Nanobody substitutions against a gene transfer agent family protein from Asticcacaulis

The surface this nanobody covers on the Asticcacaulis gene transfer agent family protein is part helix and part loop. One helix presents acidic side chains next to small hydrophobic ones, and another runs out into a tail rich in lysine, glycine and alanine. All structures and binding effects described here are predicted by computation, not measured in a laboratory.

The target sequence is: MTIKARGGDFVTIDGGKHAVLLTLRGLAAVEDESGFNGVDEIAVAVLNAHVKTFNRLLVECLVDGGLEREAATVLNVSSAEFQAAFQVVKTLVMQLFPKKAGAGGGEKVRKTPGATSGPTG

The starting nanobody is: QVQLVESGGGLVQSGDSLRLSCTASGRTLIYYEVGWYRQAPGKRRELVADINVAGIIDYADSVKGRFTISRDNTKDTVYLQMNSLKPEDTAVYYCNADGIWSGLNYWGKGTQVTVSS

This is the structural model for those sequences.
């Protein structure tokens, strides 16, 4: 499968095109390094431009996109290309929070008082 | 651990505005998808407005253009501004906080909104 078909994208850093892929492995690695508890905390940090968390996640996304880890680590530079990479990673993170089904229709009951949230609804 | 308290409900006339507030205690709302739901007598509870962790907002068709959801993470509060109220908006309005990835889910006790002709 291509990177795009796997839900990934590409970034340009120092004139080189690099695949990036957001995975559960990468999120877990950031969780281990950061003290964050779970996907929600990591995502909020990235969406709010927390520089350390963004950089750690970018390194993991590059590794999962196929870049050797040591190379991914040394690509940490400040540039206009870095800002574009930030927007790509933010877009990947936003995919973790899809729109809820049924908001427009009003017919689905997803949650009730006292009921446990269920996958089948 | 999270307690949600709705406020701002009341009795108003058709065409009036109300602003509902949902305030959390115990944990911050920044990690939760927050939605406003309403239930009228004899009807199923329906989603009215939703704001997710990424800030993406969605509305039921029946309230688009009249209601606005917003989030103030510094106060752990989510608002529902309800303009141009109609009698069919009469319901108990509930706040829900949903930790999509954690699975944690909390409901407030609700606040009554009554819109008279």
């Amino acid at each position: 499968m291509t990177i795009k078909a796997r839900g990934g994208d590409f970034v340009t850093i120092d004139g080189g095109k690099h695949a990036v892929l957001l995975t559960l492995r990468g999120l877990a690695a950031v969780e281990d390094e950061s003290g964050f508890n779970g996907v929600d905390e990591i995502a909020v940090a990235v969406l709010n431009a927390h520089v350390k968390t963004f950089n750690r996640l970018l390194v993991e996304c590059l590794v999962d996109g196929g870049l050797e880890r040591e190379a991914a680590t040394v690509l940490n530079v400040s540039s206009a290309e870095f800002q574009a990479a930030f927007q790509v990673v933010k877009t990947l993170v936003m995919q973790l929070f899809p729109k809820k089904a049924g908001a427009g229709g009003g017919e689905k009951v997803r949650k009730t008082p006292g009921a446990t949230s269920g996958p089948t609804g | 651990q999270v307690q949600l308290v709705e406020s701002g409900g009341g009795l108003v006339q058709s065409g009036d505005s109300l602003r509902l507030s949902c305030t959390a205690s115990g944990r911050t709302l920044i990690y939760y998808e927050v939605g406003w739901y309403r239930q009228a007598p004899g009807k199923r509870r329906e989603l009215v407005a939703d704001i997710n962790v990424a800030g993406i907002i969605d509305y039921a068709d029946s309230v688009k253009g009249r209601f606005t959801i917003s989030r103030d993470n510094t106060k752990d509060t989510v608002y529902l501004q309800m303009n141009s109220l109609k009698p069919e908006d009469t319901a108990v309005y509930y706040c829900n906080a949903d930790g999509i990835w954690s699975g944690l889910n909390y409901w407030g006790k609700g606040t009554q909104v009554t819109v008279s002709s």

Residues are numbered sequentially along each chain, with no antibody numbering scheme. At the outset, the binder's CDR1 loop lies against the target's acidic helix, CDR2 covers the region from Met94 to Ala103, and CDR3 reaches both the helix and the tail. Each variant is made from, and compared with, the best design so far, called the reference. The starting nanobody is the first reference.

The first variant changes binder Tyr59 to Phe, in CDR2, where the tyrosine only grazes target Ala103. Predicted binding is essentially unchanged, and the reference stays. The phenylalanine makes no lasting contact with the target, so the missing hydroxyl appears to matter little at this edge of the interface.

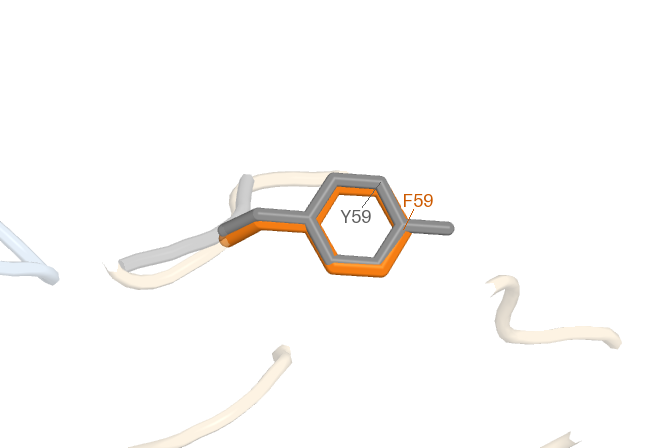
Binder Tyr59 to Phe, with the old side chain in gray and the new in orange; target residues are blue in the close-ups, but none is near enough to be drawn here. In every panel, a dashed line is a polar contact in that particular model; some don't hold up in repeat predictions, and the text doesn't count them.

In CDR1, Tyr31 rests against target Asp40, Glu41 and Val44. Changing Tyr31 to Arg reduces predicted binding, and the model no longer places the binder reliably. A positive charge might seem suited to the neighboring acids, but a flexible arginine probably cannot replace a flat ring lying across the helix.

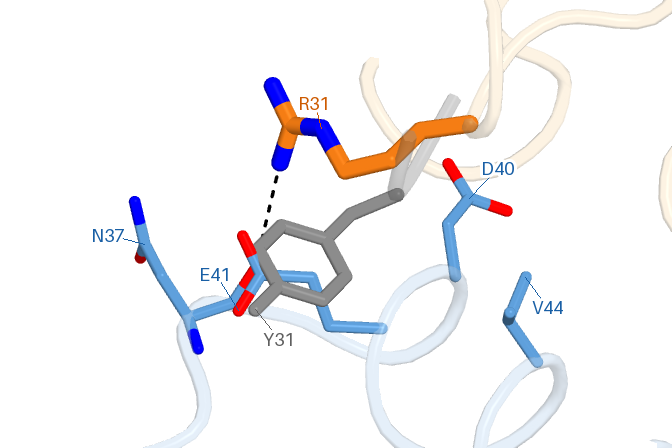
Binder Tyr31 to Arg, with target Asn37, Asp40, Glu41 and Val44.

Ile100 to Ala shortens a CDR3 side chain that is in only marginal contact with target Asp40 and Lys100. Predicted binding stays about level, so the substitution is not kept. The alanine sits against target Phe97, and the backbone of binder Trp101 gains a hydrogen bond to target Asp40. These additions bring no clear benefit, and the bulk of the isoleucine seems dispensable.

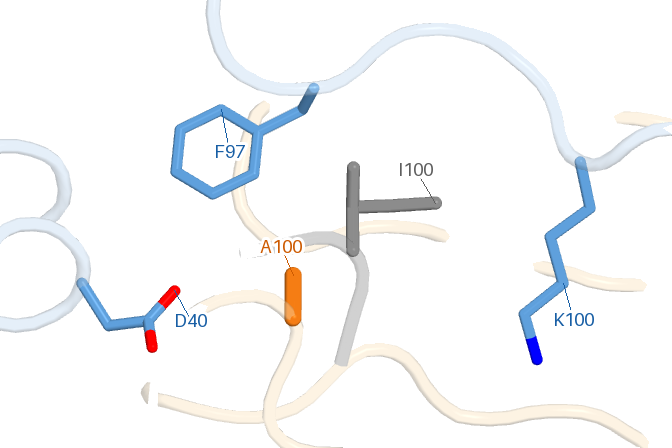
Binder Ile100 to Ala, with target Asp40, Phe97 and Lys100.

The next variant combines Val53 to Tyr in CDR2 with Trp101 to Ala in CDR3. The valine touches target Phe97, while the tryptophan lies against Val39, Asp40, Leu96 and Phe97 and hydrogen bonds to the Leu96 backbone. Predicted binding is reduced, and the pose becomes uncertain. Losing the large indole is a plausible cause, but so is crowding by the tyrosine, and the pair cannot be separated.

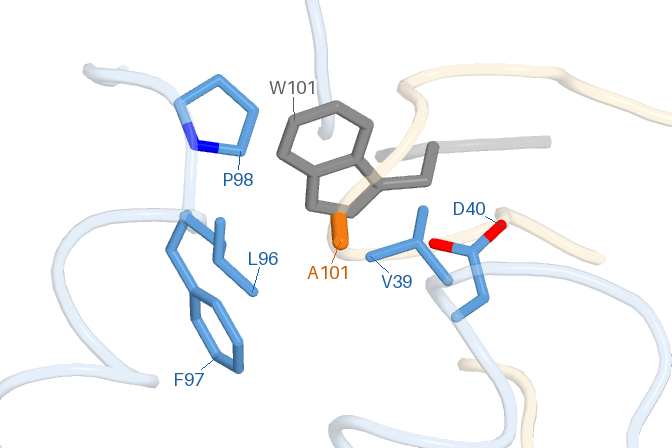
Binder Trp101 to Ala, with target Val39, Asp40, Leu96, Phe97 and Pro98.

Val53 to Lys and Ile56 to Met together alter the CDR2 side chains that meet target Phe97 (the valine) and Met94 and Lys99 (the isoleucine). The result is reduced predicted binding, without a dependable pose. Both substitutions trade a compact, branched side chain for a long, flexible one, and the lysine adds charge beside a hydrophobic patch. Either could be responsible.

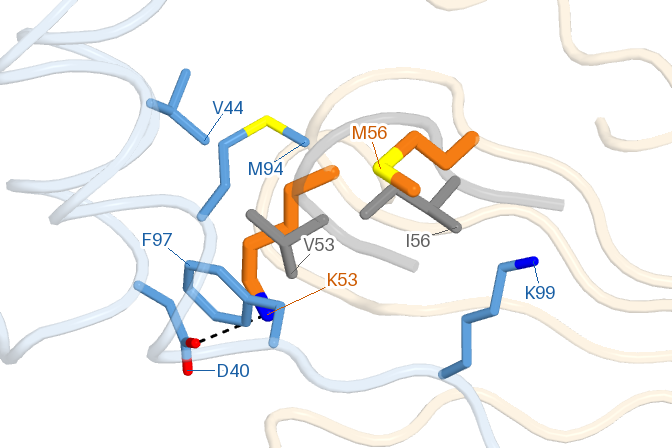
Binder Val53 to Lys and Ile56 to Met, with target Asp40, Val44, Met94, Phe97 and Lys99.

Asp98 to Glu lengthens a CDR3 acid that forms salt bridges with target Lys100 and Lys111. Although the charge is preserved, predicted binding is reduced and no trustworthy pose emerges. The extra methylene may misplace the carboxylate or disturb the base of the loop.

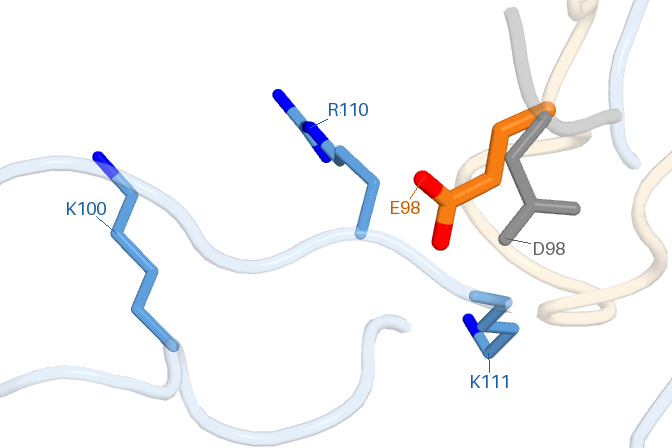
Binder Asp98 to Glu, with target Lys100, Arg110 and Lys111.

Back in CDR2, Ala54 to Phe replaces a methyl group that sits against target Met94. This variant has reduced predicted binding and an unresolved placement. The surroundings are largely hydrophobic, so the likelier problem is a lack of room for the ring.

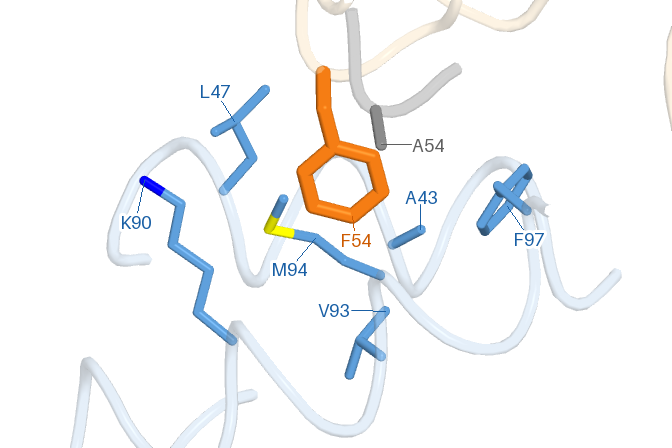
Binder Ala54 to Phe, with target Ala43, Leu47, Lys90, Val93, Met94 and Phe97.

Tyr31 to Asp is paired with Tyr59 to Val. The first tyrosine covers target Asp40, Glu41 and Val44, and the second just brushes Ala103. Predicted binding is sharply reduced, and the model cannot settle on a pose. Aspartate removes the ring and brings a negative charge to an acidic surface, which could explain the loss. The valine may contribute too, since the earlier phenylalanine at position 59 retained a ring.

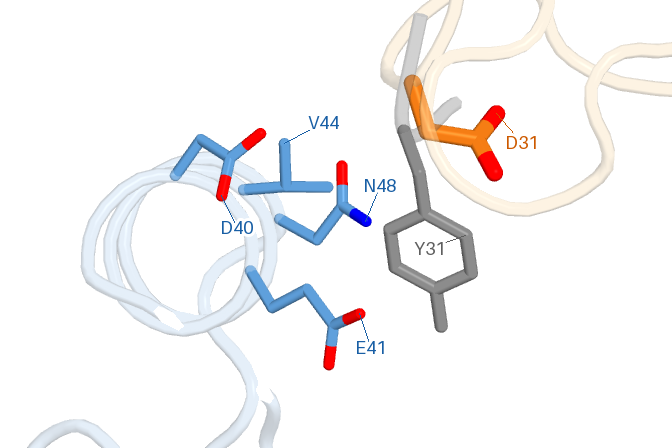
Binder Tyr31 to Asp, with target Asp40, Glu41, Val44 and Asn48.

Within CDR3, Asp98 to Asn comes with Ser102 to Pro. The aspartate pairs with target Lys100 and Lys111, and the serine lightly touches Asp40. A large reduction in predicted binding follows, again with no reliable pose. Asparagine cannot form salt bridges, while proline constrains the loop and removes a backbone hydrogen bond donor. Their separate costs are unknown.

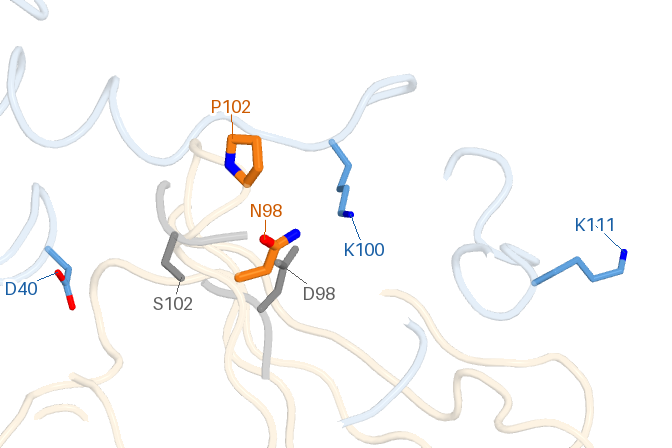
Binder Asp98 to Asn and Ser102 to Pro, with target Asp40, Lys100 and Lys111.

Tyr31 to Met puts an uncharged, flexible side chain where the ring meets target Asp40, Glu41 and Val44. Predicted binding is reduced, and the placement is doubtful. With positive, negative and neutral replacements all faring worse, the aspartate as part of a pair, the common factor appears to be loss of tyrosine's shape and chemistry.

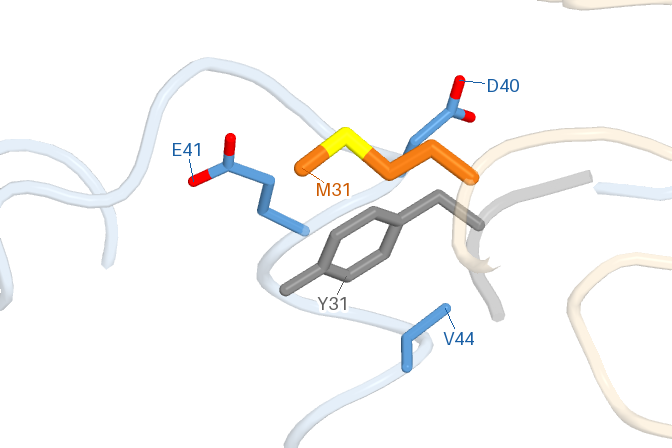
Binder Tyr31 to Met, with target Asp40, Glu41 and Val44.

Gly99 to Arg adds a side chain at a CDR3 position that scarcely reaches target Asp40. Predicted binding is greatly improved, and this variant becomes the reference. The arginine lies along target Asp40 and Glu41, forms salt bridges with both, and hydrogen bonds to the Asn37 backbone. The pose shifts: binder Val53 now meets target Val44, Ala54 meets target Leu47, and Tyr37 meets Lys108, while the binder's own Leu47 leaves target Ala103. Unlike arginine at position 31, this one reaches the acids without sacrificing an existing side chain, which probably explains the difference.

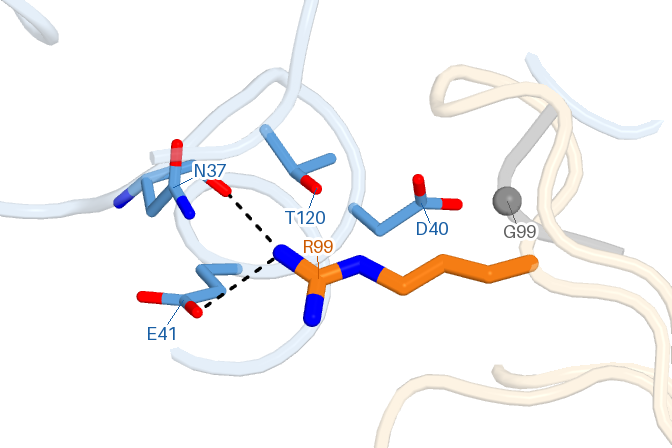
Binder Gly99 to Arg, with target Asn37, Asp40, Glu41 and Thr120.

On this background, Ile30 to Leu in CDR1 is combined with Ile100 to Lys in CDR3. Ile30 is at the fringe of target Val44, and Ile100 now rests on Phe97 and Thr112. The pair improves predicted binding and is carried forward in the new reference. Leu30 settles against Val44, whereas the binder's Lys100 only skims Asp40, Leu96, Phe97 and Pro98. As the pose adjusts, binder Tyr37 and Trp101 lose contact with target Lys108 and Pro113, respectively. Closer hydrophobic packing or more positive charge near Asp40 could help, but neither substitution is tested alone.

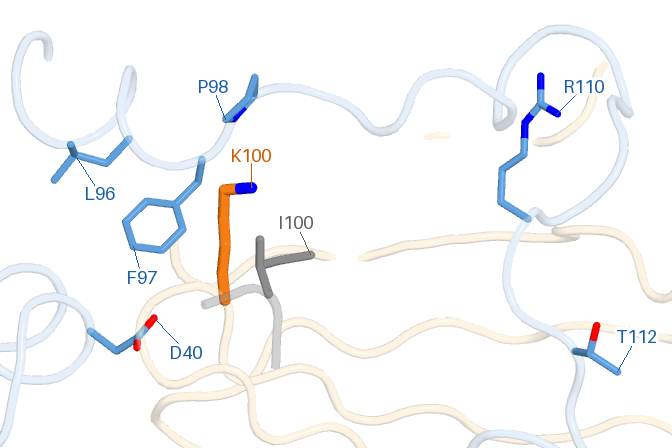
Binder Ile100 to Lys, with target Asp40, Leu96, Phe97, Pro98, Arg110 and Thr112.

Ala54 to Val and Ser102 to His enlarge two small residues. In the reference, the alanine touches target Leu47, and the serine hydrogen bonds to target Asp40 through both backbone and side chain. Predicted binding is strongly reduced, so both are dropped. The valine reaches target Leu47, Met94 and Phe97, and the histidine packs against and hydrogen bonds to Asn37. However, the binder moves, Val53 leaves target Val44, and Trp101 loses its hydrogen bonds to Asp40 and Leu96. The added bulk, at either site or both, seems to buy new contacts at the expense of more useful ones.

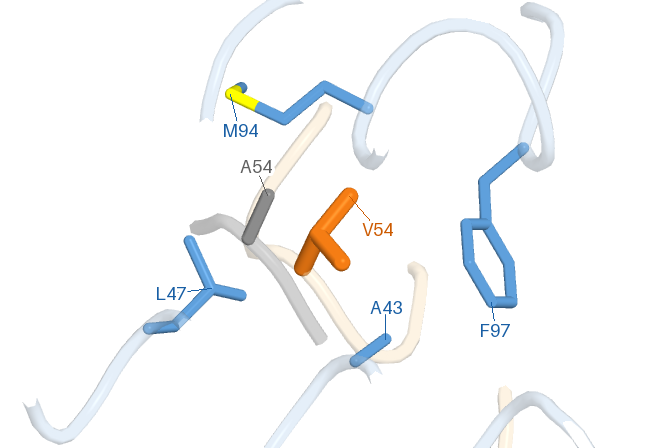
Binder Ala54 to Val, with target Ala43, Leu47, Met94 and Phe97.

Arg99 to Gly removes the side chain that engages target Asn37, Asp40 and Glu41, while retaining binder Leu30 and Lys100. Predicted binding is greatly reduced, and the arginine stays. Glycine hardly contacts Asp40, and in the shifted pose binder Val53 loses target Val44, Ala54 loses Leu47, and Ser102 loses a hydrogen bond to Asp40. The arginine thus appears to position its neighbors as well as supplying salt bridges.

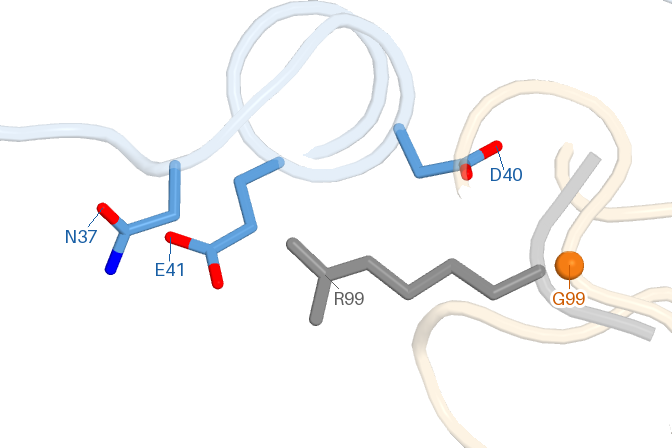
Binder Arg99 to Gly, with target Asn37, Asp40 and Glu41.

Asp58 to Tyr changes a CDR2 residue that rests on target Ala103. Predicted binding is improved, making this the reference. The ring lies along target Lys99, Lys100, Ala101 and Gly102. The pose moves, costing binder Glu33 its packing against target Lys100 and Ala54 its contact with target Leu47. A broad aromatic face probably suits the exposed backbone and lysine carbon chains of this loop better than a short acid does.

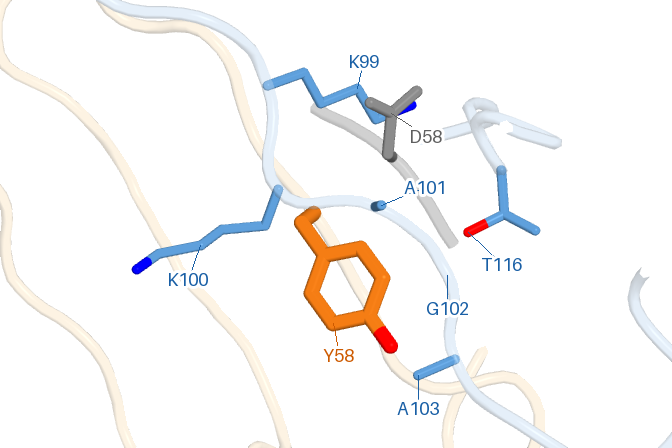
Binder Asp58 to Tyr, with target Lys99, Lys100, Ala101, Gly102, Ala103 and Thr116.

Asp50 to Gln, also in CDR2, replaces an acid lying against target Lys100 with a longer, neutral amide. This reduces predicted binding, and the aspartate is retained. Glutamine still touches the lysine, but the pose shifts and binder Tyr58 loses target Lys99. Weaker charge attraction or the extra length may be the cause.

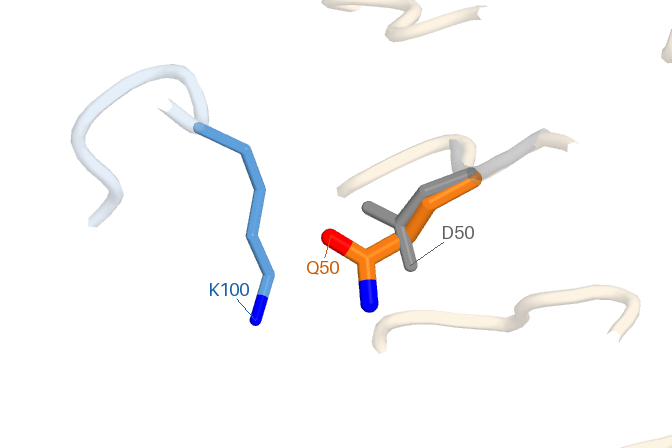
Binder Asp50 to Gln beside target Lys100, with the old binder laid onto the new pose.

Ile57 to Trp in CDR2 accompanies Trp101 to Ile in CDR3. The isoleucine only grazes target Lys99, while the tryptophan covers Val39, Asp40, Leu96 and Phe97 and hydrogen bonds to Asp40 and the Leu96 backbone. Predicted binding is sharply reduced, with no credible pose. Isoleucine has neither the breadth of the indole nor its hydrogen bond donor. Both variants that replace Trp101 fare worse, which suggests it matters, although each carries another substitution.

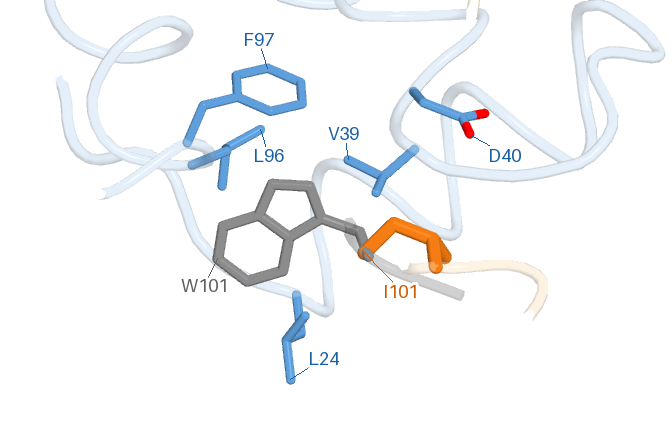
Binder Trp101 to Ile, with target Leu24, Val39, Asp40, Leu96 and Phe97.

The best design overall carries Ile30 to Leu, Asp58 to Tyr, Gly99 to Arg and Ile100 to Lys. Its predicted binding is greatly improved over the start, and its interface is modelled with confidence.

Its sequence is: QVQLVESGGGLVQSGDSLRLSCTASGRTLLYYEVGWYRQAPGKRRELVADINVAGIIYYADSVKGRFTISRDNTKDTVYLQMNSLKPEDTAVYYCNADRKWSGLNYWGKGTQVTVSS

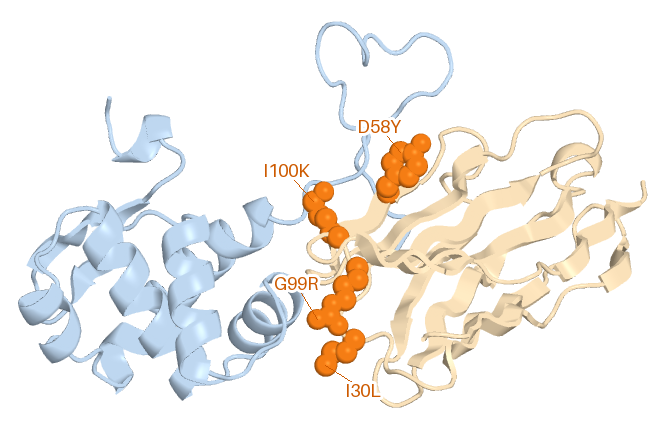
The whole final complex, with the target in pale blue, the binder in pale orange and the side chains that differ from the start as orange spheres.

On the target's acidic helix, the predictions most clearly favor arginine at binder position 99, reaching Asp40, Glu41 and the Asn37 backbone. They also favor tyrosine at 31 across the same helix, and are consistent with keeping Ser102 for its hydrogen bonds to Asp40. Leu30 and Lys100 are supported only as a pair. For the hydrophobic surface formed by target Val39, Val44, Met94, Leu96 and Phe97, they point to the large Trp101 alongside compact Val53, Ala54 and Ile56, though only Ala54 is tested alone. Along the lysine-bearing loop, they favor tyrosine at 58 and aspartate at 50, with Glu33 forming a salt bridge to target Lys100 in the final model.

The predictions argue against nonaromatic replacements for binder Tyr31, extra bulk at 54, glycine at 99 and glutamine at 50. They also discourage changing Asp98, although it is tested only in the starting design and is not among the final contacts. The favored binder offers positive charge to the target's acids, negative charge to its Lys100, and rings where there is a broad surface to lie on, without crowding the small side chains in between.